Designing a minibinder for a molybdopterin-binding oxidoreductase domain

The site on this Acidobacteriota protein poses a problem of mixed chemistry. Oily side chains, backbone hydrogen-bonding groups and charges of both signs lie close together across helices, strands and loops, and a binder must pay for any water it displaces from the polar ones. The binding effects described here, like the structures behind them, come from computation rather than measurement.

The target is: MKIFCKAILFLLPACLPAQMKHDATPASGMEAMHHAAPVASTSLTVTGLDGKTQTYSFEDLRSMAHLTVKVHNMHSNADETYAGVPVSELAKRAEPTLVTGDKAKIKPLMLALVFGGTDNYHVVLTMCDVDPSCHNGMVIIADQQDGKSIGTDGALKLIVTEDKKPQRWVRNLNSITLKAID

The starting binder, 65 residues with two helices joined by a long loop, is: DEALVERLARALFRLARDNGYVVVPPYAPDGDGEPAPLPPPGTPAREDYVIRYFRHSIRRKAARL

Backbone model:
Amino acid sequence: MKIFCKAILFLLPACLPAQMKHDATPASGMEAMHHAAPVASTSLTVTGLDGKTQTYSFEDLRSMAHLTVKVHNMHSNADETYAGVPVSELAKRAEPTLVTGDKAKIKPLMLALVFGGTDNYHVVLTMCDVDPSCHNGMVIIADQQDGKSIGTDGALKLIVTEDKKPQRWVRNLNSITLKAID
Amino acid sequence: DEALVERLARALFRLARDNGYVVVPPYAPDGDGEPAPLPPPGTPAREDYVIRYFRHSIRRKAARL
Repeated sequence: MKIFCKAILFLLPACLPAQMKHDATPASGMEAMHHAAPVASTSLTVTGLDGKTQTYSFEDLRSMAHLTVKVHNMHSNADETYAGVPVSELAKRAEPTLVTGDKAKIKPLMLALVFGGTDNYHVVLTMCDVDPSCHNGMVIIADQQDGKSIGTDGALKLIVTEDKKPQRWVRNLNSITLKAID
Repeated sequence: DEALVERLARALFRLARDNGYVVVPPYAPDGDGEPAPLPPPGTPAREDYVIRYFRHSIRRKAARL
């Protein structure tokens, strides 16, 4: 009787070590900055140099002109196609003196753009990063990936086509802030 | 106008540092090569790396004006 119980207990606990070996810390930490983004973005707030804001709903953004770009995502090791509103369009709306193609207005060297996601991940881009004349790439606020909504809820994502790695591709993007540098 | 470029690069570094904004240089500070791993935060090596990136990016924009 006592011998039977011990043998049974010995079999049960030892059969499931895979679950007990799950590391409570997925130790890499490399995905932590974007991994815990549980809230999908449904709108985008753009703040100009004067501190005034414009809020765009998902529907507002979908109604604007879109660019389609193809990128290689080294993290996923896959080619991905995104469609979205160019950042330059929203920057121009927030700061009309940022005239596209005008070389003389608002010393454009003195501006930076801060992009924030719903998880408070904030990335700084320079004027050169978002200026198509600085490079051949595009910077967009994507609302579609591969012809479908991003994620289950139509999330917004920053896509920077010049980047070889996606660390600046802010997931669940919900804010853009223009900053003057002096 | 290298003095202006240096001032702007350092101001942009301070903006990011003081607000906790993430800076992820997309290329090596000395050109368009593969980016090196970022030095640890709060180190002089990280500061130098980021300022060199900002300086390079500002120079690229200035060359387009």

Each round changes the reference, meaning the best design so far, and is judged against it.

Problem: Suppose Ala62Gly is introduced into the binder. What happens to its binding?

Solution: It would probably weaken greatly. Ala62, in the second helix, rests against target Leu109, while the glycine variant cannot be placed on the target with confidence. Losing the methyl group plausibly costs both a hydrophobic contact and helix stability. Alanine stays.

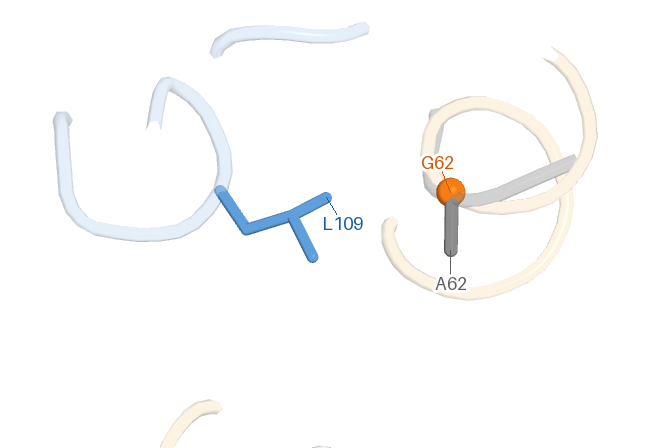
Ala62Gly beside target Leu109, overlaid on the earlier pose, with the old side chain gray, the new one orange and target residues blue. The close-ups each come from a single predicted structure, whose polar contacts are dashed; a bond that most other predictions lack is treated as absent in the text.

Problem: How does Tyr53Glu look for binding?

Solution: Poor; predicted binding deteriorates. Tyr53, in the second helix, hydrogen-bonds to target Arg168. Glutamate might seem a natural partner for arginine, yet it makes no lasting contact, perhaps because it is too short. A new contact between binder Pro35 and target Lys165 does not compensate, and tyrosine remains.

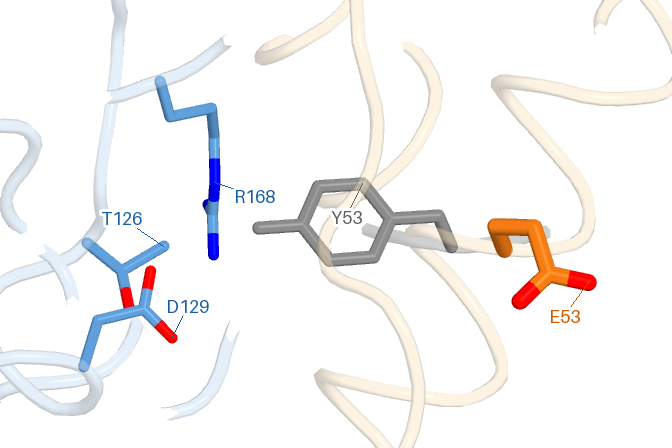
Tyr53Glu with target Thr126, Asp129 and Arg168.

Problem: Does Tyr21Trp cost us anything in binding to the target?

Solution: Yes, a great deal of predicted binding is lost. Tyr21, in the binder's long loop, lies across target strand residues Val114, His122 and Val124. With tryptophan, no reliable binding arrangement emerges, suggesting that the larger double ring does not fit. The change is dropped.

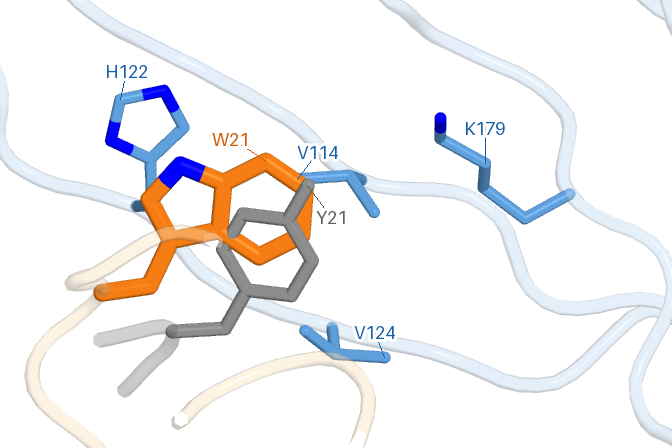
Tyr21Trp with target Val114, His122, Val124 and Lys179.

Problem: What's the binding outcome of Ala16Val together with Phe54His?

Solution: No meaningful shift is predicted. Position 16, in the first helix, only grazes target Val124 as either residue, and position 54, in the second, holds no persistent contact before or after. Both seem peripheral here, and neither change is kept.

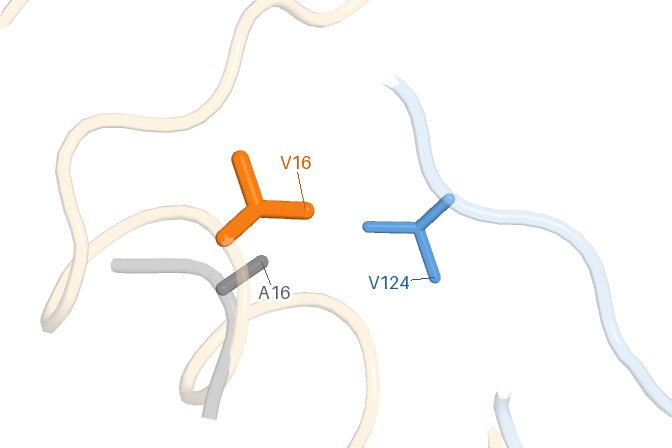
Ala16Val beside target Val124.

Problem: What's the binding verdict on Arg60Gly?

Solution: Indifferent, with no real change expected. Arg60, in the second helix, merely brushes target Glu162, and glycine gives that up. The opposite charges apparently contribute little when they meet so loosely. The reference stands.

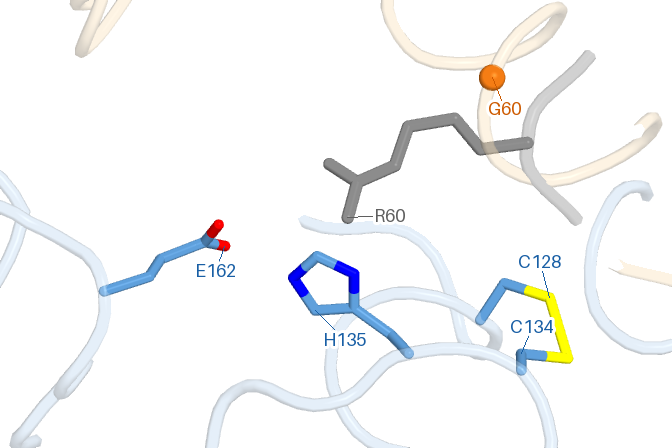
Arg60Gly with target Cys128, Cys134, His135 and Glu162.

Problem: Claim: the variant with Leu8Gln and Ala28Asp is a better binder than the reference. Agree or disagree?

Solution: Agree, it is predicted to bind better. Leu8, in the first helix, touches target Leu109, Met110 and Ile181. Glutamine stays against Ile181 and adds a hydrogen bond to its backbone, while binder Leu12 and Ile58 now meet Met110. Loop position 28 stays clear of the target as either residue. The new bond is a plausible cause, but the changes are not tested apart. Both enter the reference.

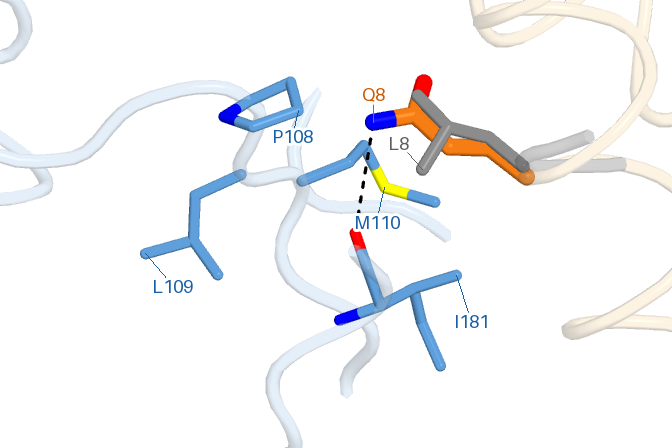
Leu8Gln with target Pro108, Leu109, Met110 and Ile181.

Problem: Suppose the binder receives Tyr21Val. How does binding respond?

Solution: It would likely fall sharply. Valine reaches target His122, Val123 and Val124 but loses Val114. The binder shifts, and its Gln8 lets go of target Ile181. With both a larger and a smaller side chain faring badly, tyrosine's particular shape appears to matter, and it is retained.

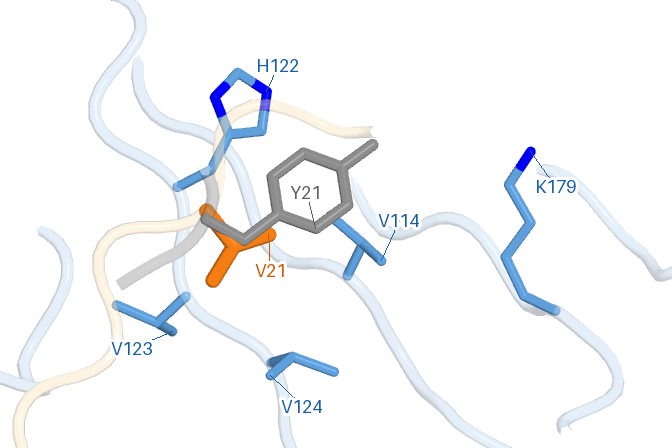
Tyr21Val with target Val114, His122, Val123, Val124 and Lys179.

Problem: How do binding prospects look with Glu34Met?

Solution: Very poor; modelled binding drops steeply. Glu34, in the long loop, lightly touches target Lys164. Methionine nestles against target Met74, Lys164 and Lys165, but the binder moves and its Gln8 again loses target Ile181. Replacing an acid beside these lysines with an oily chain may favor a worse overall placement. Glutamate stays.

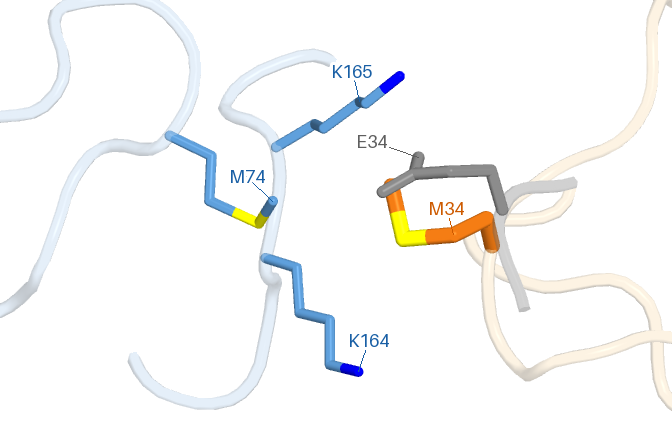
Glu34Met with target Met74, Lys164 and Lys165, the old binder overlaid on the new pose.

Problem: Does Lys61Leu carry a price in binding?

Solution: No, it gains binding in the prediction. Lys61, in the second helix, only skims target Cys128, Asp131 and Cys134. Leucine settles among target Pro108, Leu109, Met127, Cys128 and Cys134, a nonpolar patch that probably suits it better than a charged amine. Binder Gln8 also gains a hydrogen bond to the backbone of target Leu109. This variant becomes the reference.

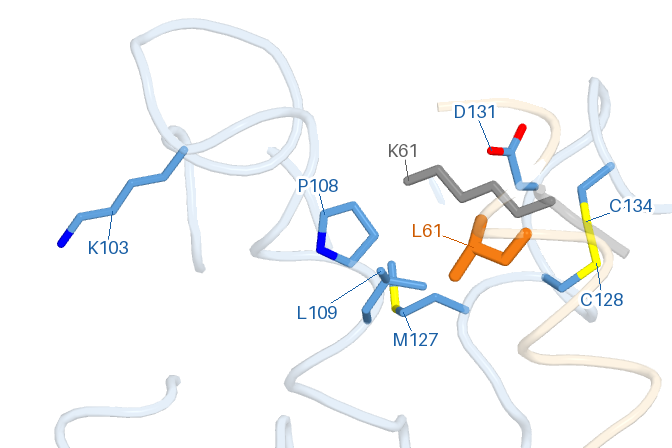
Lys61Leu with target Pro108, Leu109, Met127, Cys128, Asp131 and Cys134.

Problem: What comes of Val22Met for binding?

Solution: No appreciable shift is computed. In the long loop, both residues lean on target Tyr121 and Val123 and form backbone hydrogen bonds with target His122 and Val124. Such strand-like pairing uses the main chain, which may explain the tolerance for another hydrophobic side chain. Valine is kept.

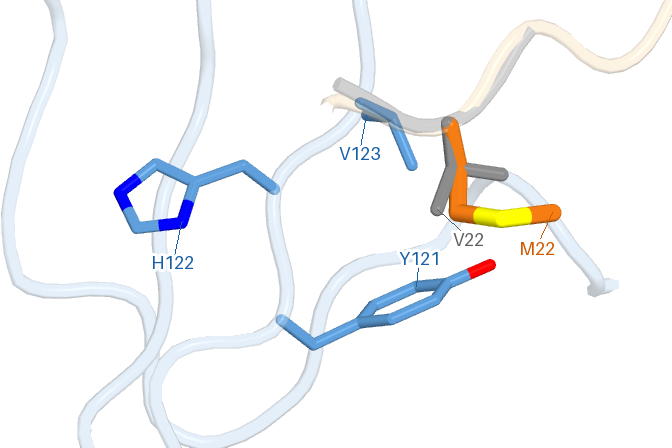
Val22Met with target Tyr121, His122 and Val123.

Problem: What's the verdict on Glu34Asp?

Solution: Neutral: predicted binding is about the same. In the current reference, Glu34 lies against target Lys164 and forms a salt bridge with it. The shorter aspartate preserves the bridge. Set beside the methionine result, this suggests that charge matters more than length. The reference is unchanged.

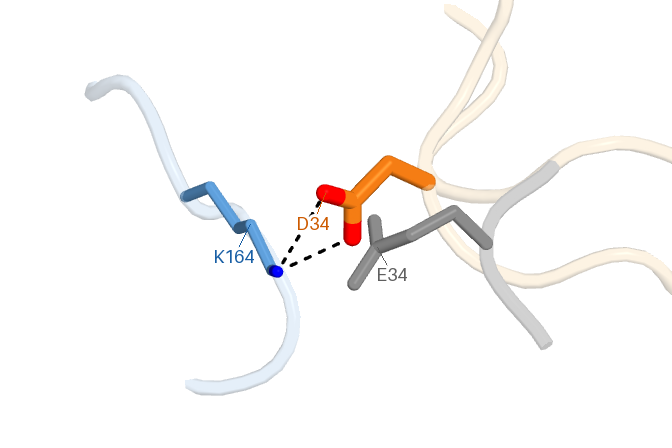
Glu34Asp beside target Lys164.

Problem: Claim: combining Ile58Leu and Arg64Tyr gives a better binder than the reference. Agree or disagree?

Solution: Disagree; the two are predicted to be about equal. In the second helix, Leu58 contacts target Leu109 and Thr126, where isoleucine only brushed Leu109. Tyr64 still touches target Ser133 but lacks arginine's hydrogen bond to that backbone and its contact with target Cys134. Gain and loss may cancel, or both may be small. Neither change is adopted.

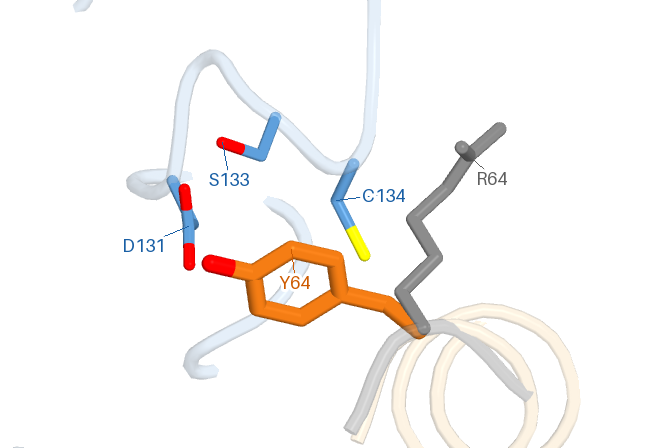
Arg64Tyr with target Asp131, Ser133 and Cys134.

Problem: Suppose Leu61Arg and Arg64Lys are introduced together. What happens to binding?

Solution: It would probably become much weaker. Arg61 forms salt bridges with target Asp129 and Glu162 and a hydrogen bond with His135, but abandons most of the nonpolar patch. Lys64 keeps target Cys134 and loses Ser133. The new polar pairs seem a poor trade for leucine's fit, although the blame cannot be divided between the changes. Both are discarded.

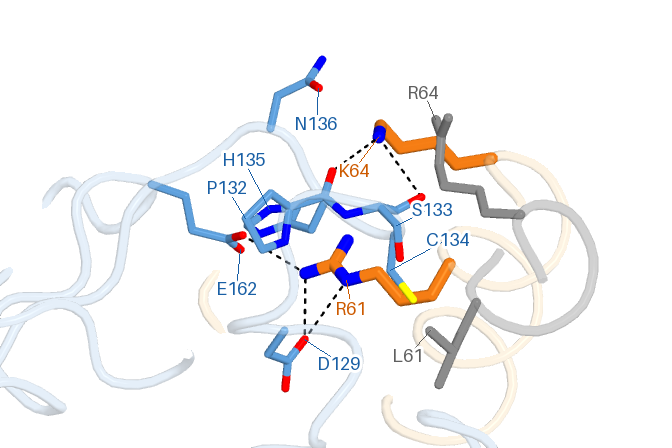
Leu61Arg and Arg64Lys with target Asp129, Ser133, Cys134, His135 and Glu162.

Problem: How does binding look after Pro26Ala?

Solution: Worse, according to the prediction. Pro26, in the long loop, sits against target Arg168, whereas alanine only grazes Arg168, Glu162 and Asp163. Proline's ring probably supplies both contact surface and loop stiffness, and it stays.

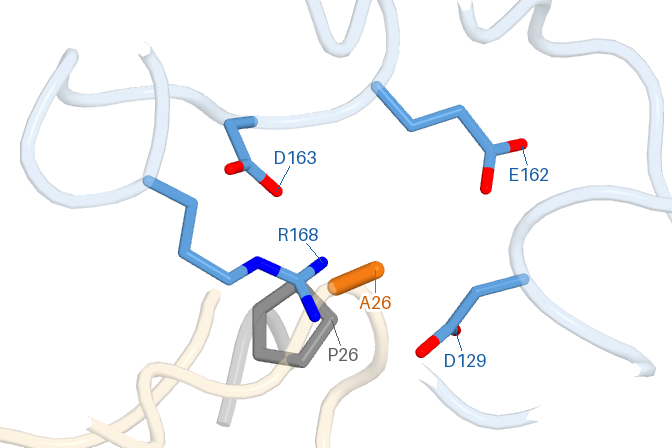
Pro26Ala with target Asp129, Glu162, Asp163 and Arg168.

Problem: Does Leu15Val cost any binding?

Solution: No; computed binding holds. Leu15, in the first helix, lightly touches target Lys179 and Ala180. Valine lies more firmly against Lys179, while binder Tyr21 loses its contact with that lysine, so the result may be an even exchange. Leucine remains.

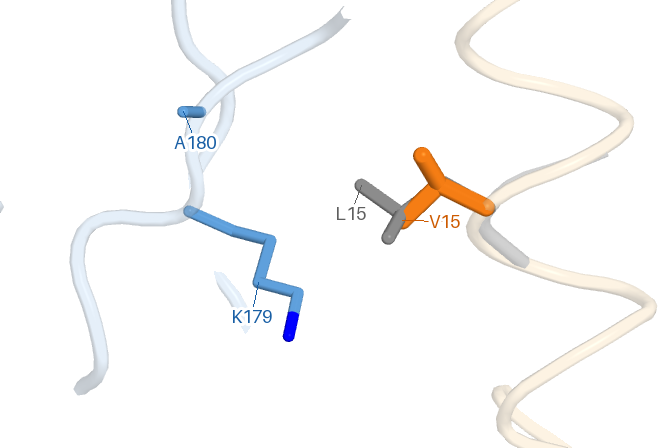
Leu15Val with target Lys179 and Ala180.

Problem: What's the binding outcome of Ala11Leu with Tyr21Glu?

Solution: A large predicted reduction. Leu11, in the first helix, makes fuller contact than alanine with target Ile181 and Asp182. Glu21, however, trades all of tyrosine's partners for target Tyr121, and binder Val22 loses its backbone bond to target His122. Earlier rounds make position 21 the likelier culprit, though Leu11 is never tested alone. Neither is carried forward.

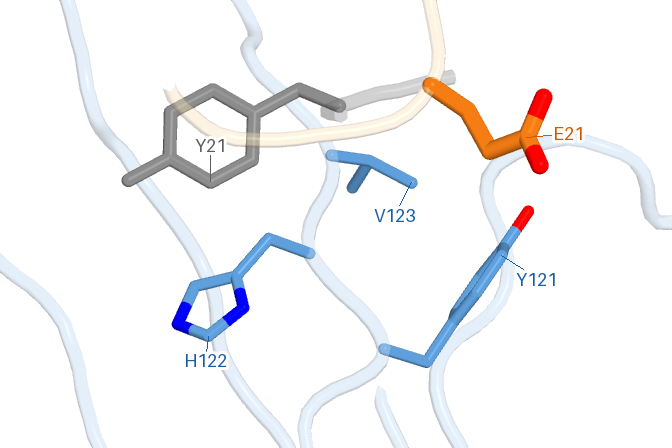
Tyr21Glu with target Tyr121, His122 and Val123, the old binder overlaid on the new pose.

Problem: What's the binding verdict on Tyr53His plus Ala62Ile?

Solution: Unfavorable: weaker binding is expected. Tyr53 now hydrogen-bonds to target Asp129 as well as Arg168, while histidine scarcely reaches Arg168. Ile62 contacts target Leu109 just as alanine does. The lost bonds would fit the glutamate result at position 53, but the bulkier isoleucine could contribute too. The reference stands.

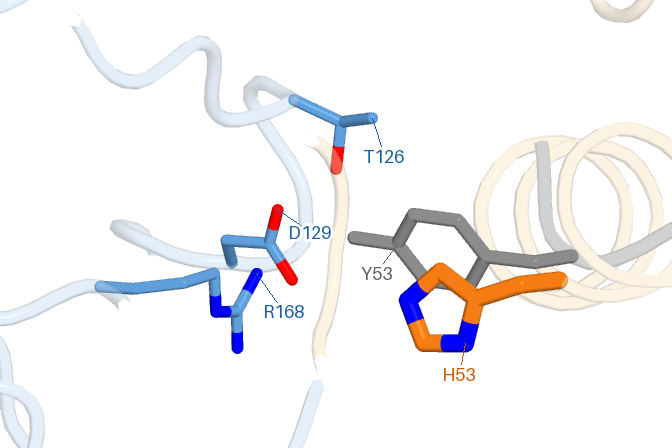
Tyr53His with target Thr126, Asp129 and Arg168.

The best design carries Leu8Gln, Ala28Asp and Lys61Leu. It is predicted to bind far better than the starting binder, with a confidently modelled interface.

Its sequence is: DEALVERQARALFRLARDNGYVVVPPYDPDGDGEPAPLPPPGTPAREDYVIRYFRHSIRRLAARL

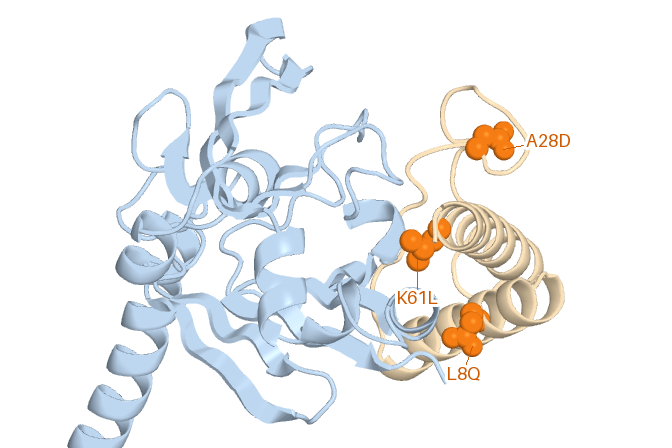
The final complex, with the target pale blue, the binder pale orange and side chains that differ from the start as orange spheres.

What does this target want from a binder? The predictions favor leucine at binder position 61, covering the nonpolar patch around target Leu109, Met127 and Cys128, with alanine beside it at 62. Along the target's strands they favor tyrosine at 21 and a hydrophobic residue at 22 that pairs its backbone with target His122 and Val124. Around target Arg168 they favor proline at 26 and tyrosine at 53, and beside target Lys164 either acid at 34. Glutamine at 8, bonding to the target backbone at Leu109 and Ile181, belongs to the favored design, though its benefit is not separated from that of Asp28.

The predictions argue against replacing Tyr21, putting glycine at 62, shortening Tyr53 or Pro26, making 34 oily, or placing a positive charge at 61. Binder positions 15, 16, 54, 58 and 60 look more forgiving of the changes tried. Added contacts deserve caution when they come with a shifted binder or an uncovered hydrophobic patch.